# Nanobody edits at the surface of an acyl carrier protein

The target is an acyl carrier protein from Pseudomonadota, or possibly one domain of it. Proteins of this family carry acyl intermediates between biosynthetic enzymes.

Target sequence: MTNEEQSRTDIRRFVLEDLLLNDAASMPKDDESFLDTGTIDSTGVLEIVMFLEQSYKFKVLDRELVPENLDSIDRLVDFVKRKTHAA

Starting nanobody sequence: QVKLQESGGGLVQPGGSLRLSCASSVPISSLDVMGWYRQAPGKQRELVAGISINGRTLYADSVKGRFTISRDDAKNTVFLQMNSLTTEDTAVYYCNAFVAGKKEFPLYWGQGTQVTVSS

Computed backbone of the complex, before any changes:
């Protein structure tokens, strides 16, 4: 399993278990916006940041707090890839 | 232009309580999330608590059960009630707000208020 495949698996589990409270019927597709689909409210953005910093040991900078980095499973996978390869 | 101003910090003994206030220059009903971060000397800034426009709250594990975030839309103010304080709670506390837009999350910070827990 590649690091990207592992990150995607971990992120999907986080979305299902922590954001959706195991409501699998509400699970978005990987390219769907969390905010547009109602997967999270705006407080959920902070939950996502906490998950990333705890799981991957990097800091999310103020300039990185943007929908392009955080607002779907695909965007989170790509963001983790960038942050962990930049080190 | 959103301006946030913290107040209520100070010196308190361990086990004591403080209440922080964050006054906003705009209606807080126009901000999607408000919250509190803190930064201790030599450490990175960390999230303490957040509250959404809908009243949903989020807390860091280190403060759950001791701290309560709340909002008063009529006063344009968010509060952080801090109980059972320990020396590990000593930090500058920053009020924060953002708007969850489709292209950007505009982000606003206060200047901070010092909280010192010491005997």
């Amino acid at each position: 399993m590649t690091n990207e495949e592992q990150s995607r698996t971990d992120i999907r589990r986080f979305v299902l278990e922590d954001l959706l409270l195991n409501d699998a019927a509400s699970m978005p597709k990987d390219d769907e916006s969390f905010l547009d689909t109602g997967t999270i409210d705006s407080t959920g953005v902070l939950e996502i940041v906490m998950f990333l910093e705890q799981s991957y040991k990097f800091k999310v900078l103020d300039r990185e707090l943007v929908p392009e980095n955080l607002d779907s499973i695909d965007r989170l996978v790509d963001f983790v890839k960038r942050k962990t390869h930049a080190a | 232009q959103v301006k946030l101003q913290e107040s209520g910090g100070g010196l308190v003994q361990p086990g004591g309580s403080l209440r922080l206030s964050c006054a906003s220059s705009v209606p807080i009903s126009s901000l999607d999330v408000m919250g509190w971060y803190r930064q201790a000397p030599g450490k990175q800034r960390e999230l303490v608590a957040g509250i959404s426009i809908n009243g949903r709250t989020l807390y860091a594990d280190s403060v759950k059960g001791r701290f309560t975030i709340s909002r008063d839309d009529a006063k344009n103010t968010v509060f952080l009630q801090m109980n059972s304080l320990t020396t590990e709670d000593t930090a500058v506390y920053y009020c924060n707000a953002f708007v969850a837009g489709k292209k950007e999350f505009p982000l606003y910070w206060g200047q901070g208020t010092q909280v010192t827990v010491s005997s």

The site is largely helical. It combines hydrophobic target residues (Leu35, Val45, Leu46, Met50, Leu65, Val66, Pro67, Leu70) with acidic ones (Asp36, Asp41, Glu47, Asp62, Asp71) and the hydroxyls of Ser42 and Thr43. The nanobody meets it with its CDR loops and part of its framework.

Numbering is sequential along each chain and follows no antibody scheme. Every edit is in the binder and is made on the best design so far. All structures and binding outcomes are computational predictions, and none has been measured experimentally.

## Design 1: p.Leu58Phe and p.Lys102Ser

The pair p.Leu58Phe and p.Lys102Ser scores far below the starting design. Originally, Leu58 in CDR2 rests against target Thr43, Leu46, Glu47 and Met50, while Lys102 in CDR3 forms a salt bridge with target Asp36. The variant cannot be placed reliably, so its contacts are unknown. A rigid ring may fit poorly against the helix, but this design cannot separate that effect from the loss of charge.

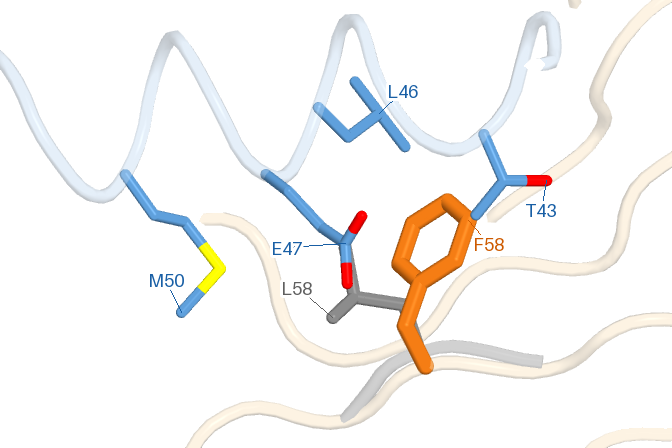
The p.Leu58Phe edit, overlaid on the earlier pose, with the old side chain in gray, the new one in orange and target Thr43, Leu46, Glu47 and Met50 in blue. In every panel, a dashed line is a polar contact in that particular model; the description keeps to bonds found in a majority of the models.

## Design 2: p.Gly50Asn and p.Leu58Tyr

With p.Gly50Asn and p.Leu58Tyr, predicted binding is sharply reduced, and no dependable binding geometry emerges. Binder Gly50 in CDR2 only grazes target Leu46, which Leu58 also contacts. Both edits add bulk and polarity near this hydrophobic residue, and either could crowd the interface.

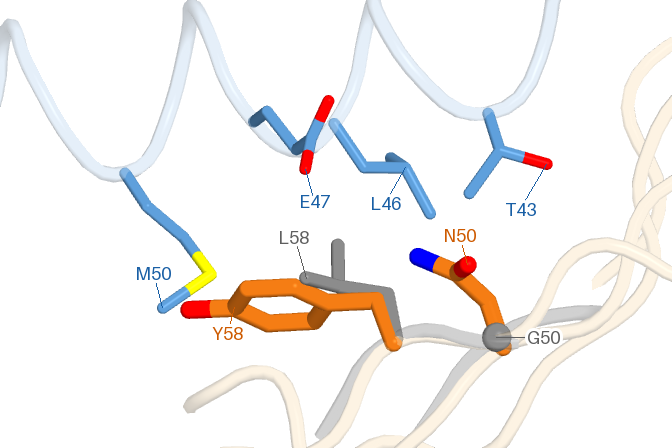
The p.Leu58Tyr and p.Gly50Asn edits, overlaid on the earlier pose, beside target Thr43, Leu46, Glu47 and Met50.

## Design 3: p.Phe98Tyr and p.Glu104Arg

The CDR3 edits p.Phe98Tyr and p.Glu104Arg together rank lower than the starting design. Binder Phe98 lies against target Val45 and Leu46, whereas Glu104 just reaches target Pro67. The variant's placement is uncertain. A hydroxyl would be costly to bury against aliphatic side chains, although the charge reversal at position 104 may also contribute.

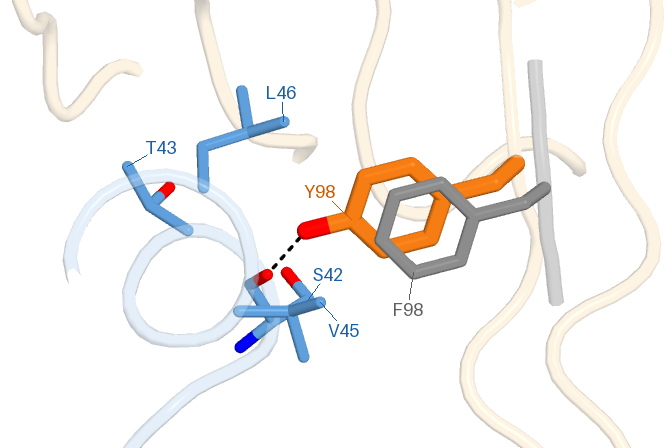
The p.Phe98Tyr edit with target Ser42, Thr43, Val45 and Leu46.

## Design 4: p.Pro106Leu

The single edit p.Pro106Leu scores far above the starting design and is carried forward. Neither proline nor leucine at this CDR3 position makes a lasting contact with the target, so direct contacts do not explain the gain.

The surrounding interface does shift. Binder Phe98 gains packing against target Ser42, and binder Arg56 against target Thr43. Binder Asp32 now hydrogen-bonds to target Ser42 through its side chain in place of its backbone, while binder Leu47 and Leu58 ease away from target Leu46. Because proline restricts the backbone, its removal may let CDR3 settle into a better fit.

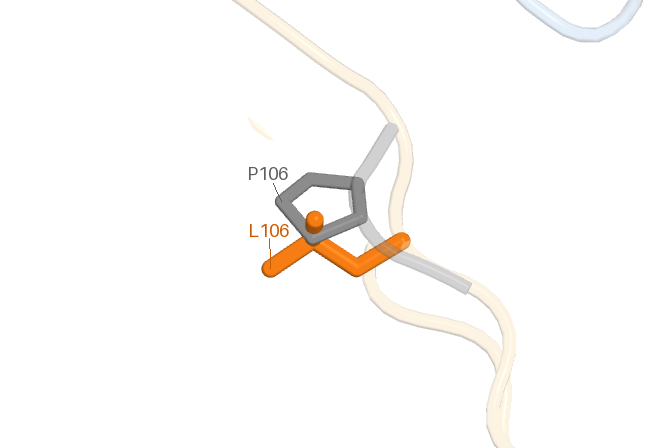
The p.Pro106Leu edit, with no target residue near enough to be drawn.

## Design 5: p.Lys102Ser

On its own, p.Lys102Ser is favored by the calculation, and it joins p.Pro106Leu in the best design so far. Binder Lys102 lies against target Asp36 and forms a salt bridge with it; Ser102 replaces this with a hydrogen bond. Nearby, binder Ala100 gains packing against target Leu35 and a backbone hydrogen bond to target Ser42, and framework Trp109 packs against target Asp62.

A short polar side chain plausibly lets the loop sit closer while still engaging the carboxylate. The result also casts suspicion on p.Leu58Phe in design 1, although that design still had Pro106.

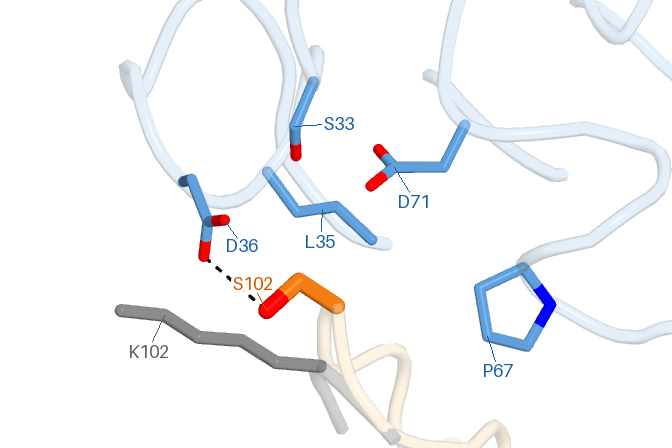
The p.Lys102Ser edit with target Ser33, Leu35, Asp36, Pro67 and Asp71.

## Design 6: p.Ser52Tyr and p.Lys103Asn

Combining p.Ser52Tyr and p.Lys103Asn is computed to be strongly unfavorable. In the best design so far, binder Ser52 in CDR2 lightly touches target Thr43, and Lys103 in CDR3 lightly touches target Pro67. The variant has no well-defined position on the target. Tyrosine may be too large for the space beside Thr43, or removing a positive charge near an acidic surface may matter.

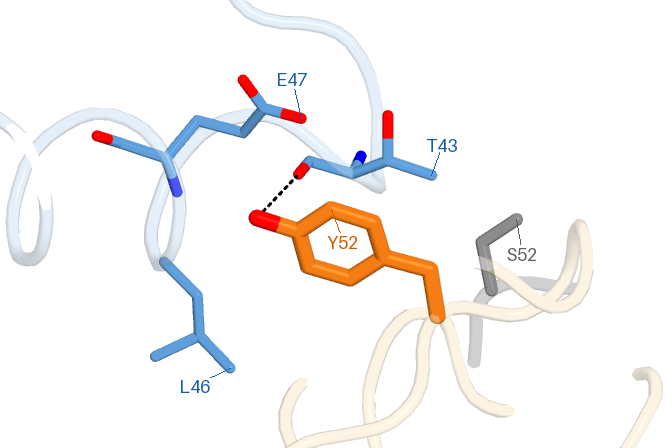
The p.Ser52Tyr edit with target Thr43, Leu46 and Glu47.

## Design 7: p.Ser102Arg and p.Leu107Tyr

The CDR3 pair p.Ser102Arg and p.Leu107Tyr ranks far lower than the best design so far. Binder Arg102 trades serine's hydrogen bond for packing and a salt bridge with target Asp36. Tyr107 keeps leucine's packing against target Asp62 and Leu65 and adds a hydrogen bond to the Asp62 backbone, while binder Trp109 loses its packing there.

These contacts look attractive and do not account for so large a drop. Arginine may repeat the drawback of the long lysine at position 102, but the tyrosine could equally be responsible.

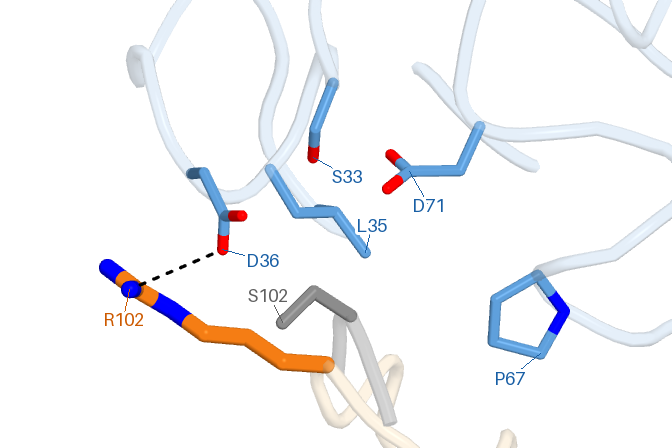
The p.Ser102Arg edit with target Ser33, Leu35, Asp36, Pro67 and Asp71.

## Design 8: p.Ser102Tyr and p.Phe105Trp

Predicted binding is reduced by p.Ser102Tyr together with p.Phe105Trp. Binder Tyr102 gives up the hydrogen bond to target Asp36 and finds no stable replacement. Trp105 covers the same hydrophobic patch as Phe105, formed by target Leu35, Val45, Leu65, Val66, Pro67 and Leu70, and also reaches Asp71.

Elsewhere, binder Asp32 and Ala100 lose their hydrogen bonds to target Ser42, and Ala100 leaves target Leu35. One or both larger rings may displace CDR3, outweighing the wider coverage.

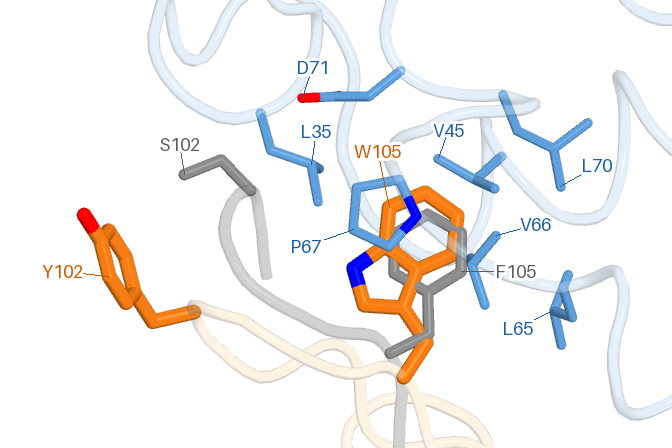
The p.Phe105Trp and p.Ser102Tyr edits with target Leu35, Val45, Leu65, Val66, Pro67, Leu70 and Asp71.

## Design 9: p.Ser52Asn

With p.Ser52Asn, predicted binding is essentially unchanged, and the edit is not kept. Binder Asn52 turns serine's marginal contact with target Thr43 into a hydrogen bond, while binder Trp109 loses its packing against target Asp62. The new bond may do little more than replace bonds to water.

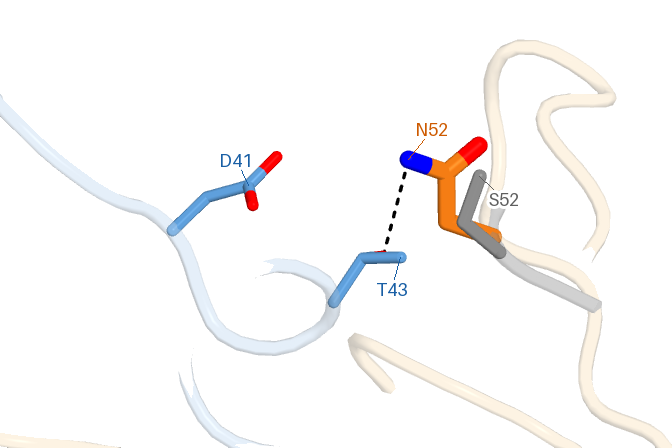
The p.Ser52Asn edit with target Asp41 and Thr43.

## Design 10: p.Phe105Met

The p.Phe105Met variant scores about level with the best design so far, which retains phenylalanine. Binder Met105 no longer reaches target Leu35 but still lies against Val45, Leu65, Val66, Pro67 and Leu70. This patch appears to accept a flexible hydrophobic side chain as readily as an aromatic ring.

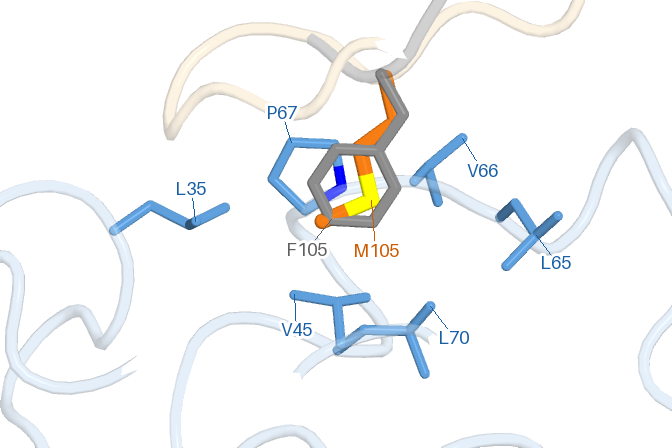
The p.Phe105Met edit with target Leu35, Val45, Leu65, Val66, Pro67 and Leu70.

## Design 11: p.Leu31Phe and p.Asn54Asp

The calculation disfavors p.Leu31Phe in CDR1 combined with p.Asn54Asp in CDR2. Neither position holds a persistent target contact before or after, so the effect is presumably indirect. Binder Ala100 loses its backbone hydrogen bond to target Ser42, binder Trp109 loses its packing against target Asp62, and framework Arg45 comes close to the like-charged target Lys59. Altered loop shape or added negative charge near an acidic site could underlie the decline.

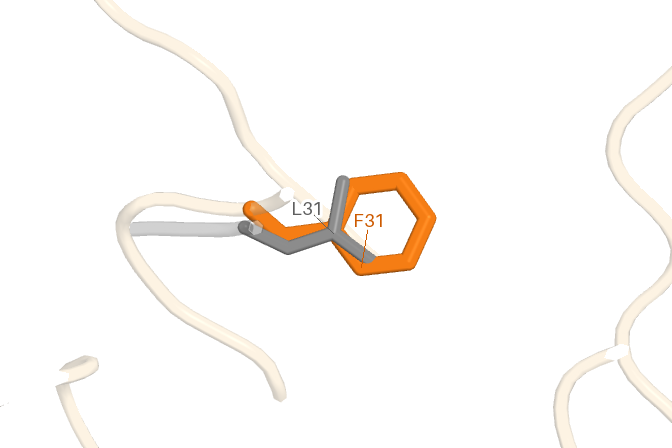
The p.Leu31Phe edit, with no target residue within drawing range.

## Design 12: p.Phe98Gln

The p.Phe98Gln edit scores far below the best design so far. By this stage, binder Phe98 sits against target Ser42, Val45, Leu46 and Leu65; with glutamine, the model cannot settle on a binding mode. A flexible polar amide is probably a poor substitute for a ring on this mostly nonpolar surface.

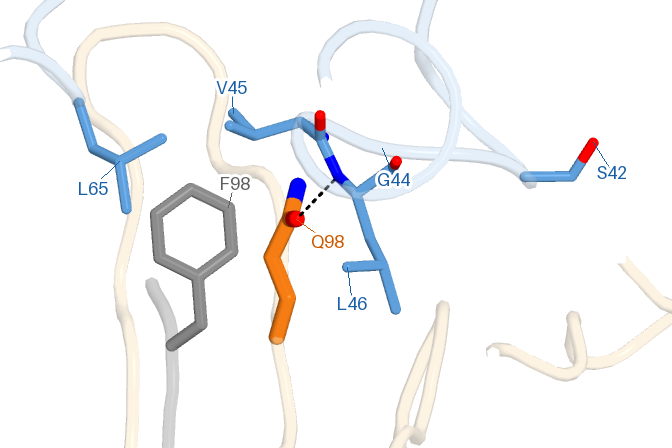
The p.Phe98Gln edit with target Ser42, Gly44, Val45, Leu46 and Leu65.

## Design 13: p.Ser52Asn and p.Phe98Tyr

Pairing p.Ser52Asn with p.Phe98Tyr greatly reduces predicted binding and leaves the complex without a reliable geometry. Because p.Ser52Asn alone is neutral on the same background, the tyrosine is the likely cause. Its hydroxyl may lack room or a partner where binder Phe98 meets target Val45, Leu46 and Leu65, in keeping with design 3.

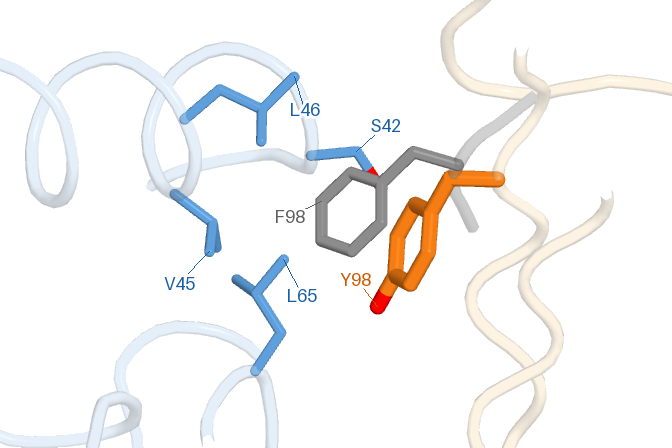
The p.Phe98Tyr edit, overlaid on the earlier pose, beside target Ser42, Val45, Leu46 and Leu65.

## Design 14: p.Arg56Lys

The conservative edit p.Arg56Lys ranks about the same as the best design so far and is not carried forward. Binder Arg56 in CDR2 forms salt bridges with target Asp41 and Glu47 and packs against Thr43. Lys56 keeps the Glu47 and Thr43 contacts but loses Asp41. A positive charge paired with Glu47 seems sufficient, though no uncharged residue is tested here.

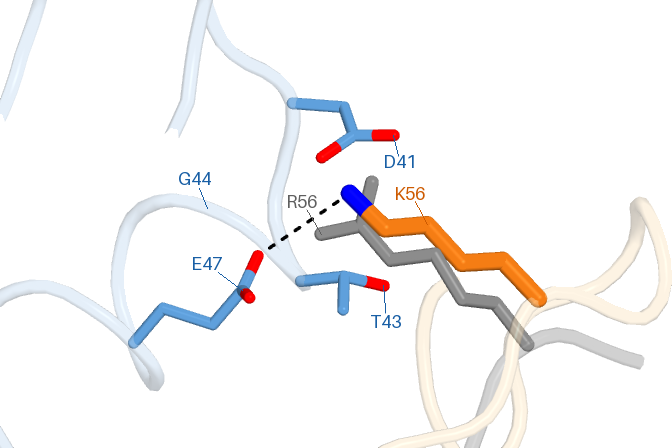
The p.Arg56Lys edit with target Asp41, Thr43, Gly44 and Glu47.

## Design 15: p.Leu58Arg

Alone, p.Leu58Arg is computed to be highly unfavorable, and its binding position is unresolved. Binder Leu58 now only skims target Thr43, Leu46, Glu47 and Met50, yet the nearby acid evidently does not make arginine welcome. Phenylalanine, tyrosine and arginine are all larger than leucine, so limited space would fit every result at this position. Only arginine is tested in isolation.

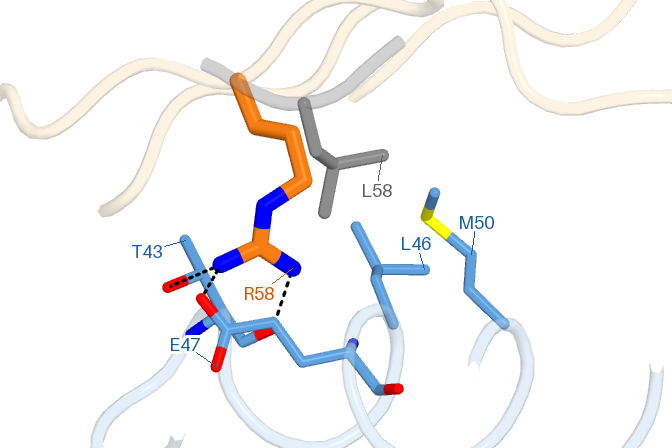
The p.Leu58Arg edit, overlaid on the earlier pose, beside target Thr43, Leu46, Glu47 and Met50.

## Design 16: p.Gly101Ser and p.Leu107Thr

With p.Gly101Ser and p.Leu107Thr in CDR3, predicted binding is improved, and both edits are carried forward. Binder Ser101, like glycine, only brushes target Leu35 and Pro67. Thr107 gives up leucine's packing against target Asp62 and Leu65, keeping just a light touch on Leu65, and binder Trp109 also loses its packing against Asp62.

The contacts do not explain the gain. Serine may steady the loop, or a smaller polar residue may suit the neighborhood of Asp62, but neither edit can be credited separately.

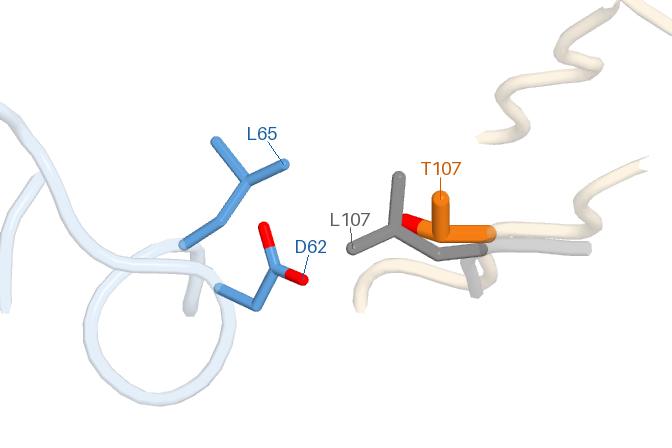
The p.Leu107Thr edit with target Asp62 and Leu65.

## Design 17: p.Phe98Trp

The p.Phe98Trp edit is strongly disfavored by the calculation and is not kept. Binder Trp98 contacts the same target residues as phenylalanine: Ser42, Val45, Leu46 and Leu65. However, binder Ala100 loses its packing against target Leu35 and its backbone hydrogen bond to target Ser42, and binder Arg45 loses its backbone hydrogen bond to target Lys59. The larger ring may wedge the surfaces apart, suggesting that this position depends on shape as well as hydrophobicity.

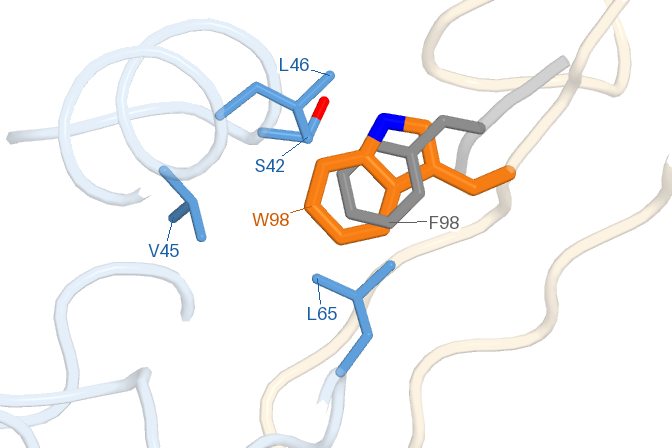
The p.Phe98Trp edit with target Ser42, Val45, Leu46 and Leu65.

## The resulting design and what the target favors

Design 16 is the best overall. It carries p.Gly101Ser, p.Lys102Ser, p.Pro106Leu and p.Leu107Thr, all in CDR3. It ranks far higher than the starting design, and its interface is predicted with confidence.

Final sequence: QVKLQESGGGLVQPGGSLRLSCASSVPISSLDVMGWYRQAPGKQRELVAGISINGRTLYADSVKGRFTISRDDAKNTVFLQMNSLTTEDTAVYYCNAFVASSKEFLTYWGQGTQVTVSS

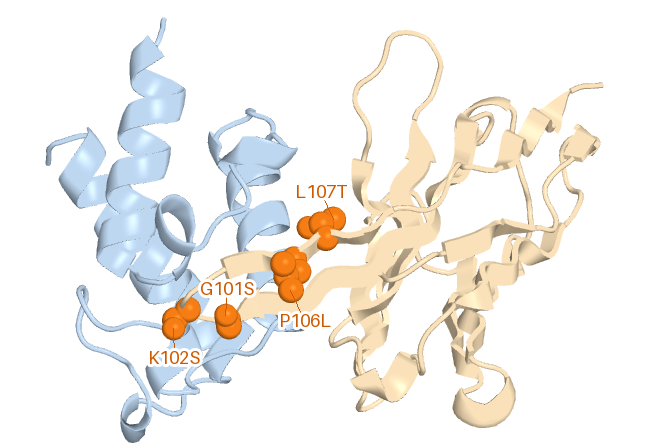
The whole final complex, with the target in pale blue, the binder in pale orange and the side chains that differ from the start as orange spheres.

The predictions favor a hydrophobic center supplied by CDR3. Binder position 98 prefers phenylalanine against target Ser42, Val45, Leu46 and Leu65, over both more polar and larger alternatives. Position 105 accepts phenylalanine or methionine on the patch around target Val66, Pro67 and Leu70.

Polar contacts surround this center. Target Ser42 hydrogen-bonds to binder Asp32 and the backbone of Ala100, and every design modelled as losing the Ala100 bond ranks lower. Serine at binder position 102 suits target Asp36, and arginine or lysine at position 56 suits target Glu47. Binder Val33 adds packing against target Leu46, while framework Arg45 engages target Lys59 and Asp62.

The calculations also favor leucine over proline at binder position 106, and Ser101 with Thr107 as a pair. They argue for keeping Leu58 and a small polar residue at position 52. Bulky replacements at positions 52, 58, 98, 102 and 107 are best avoided, although several are tested only in pairs. On this target, an added salt bridge or hydrogen bond does not by itself improve predicted binding, and the fit of the whole loop appears to matter more.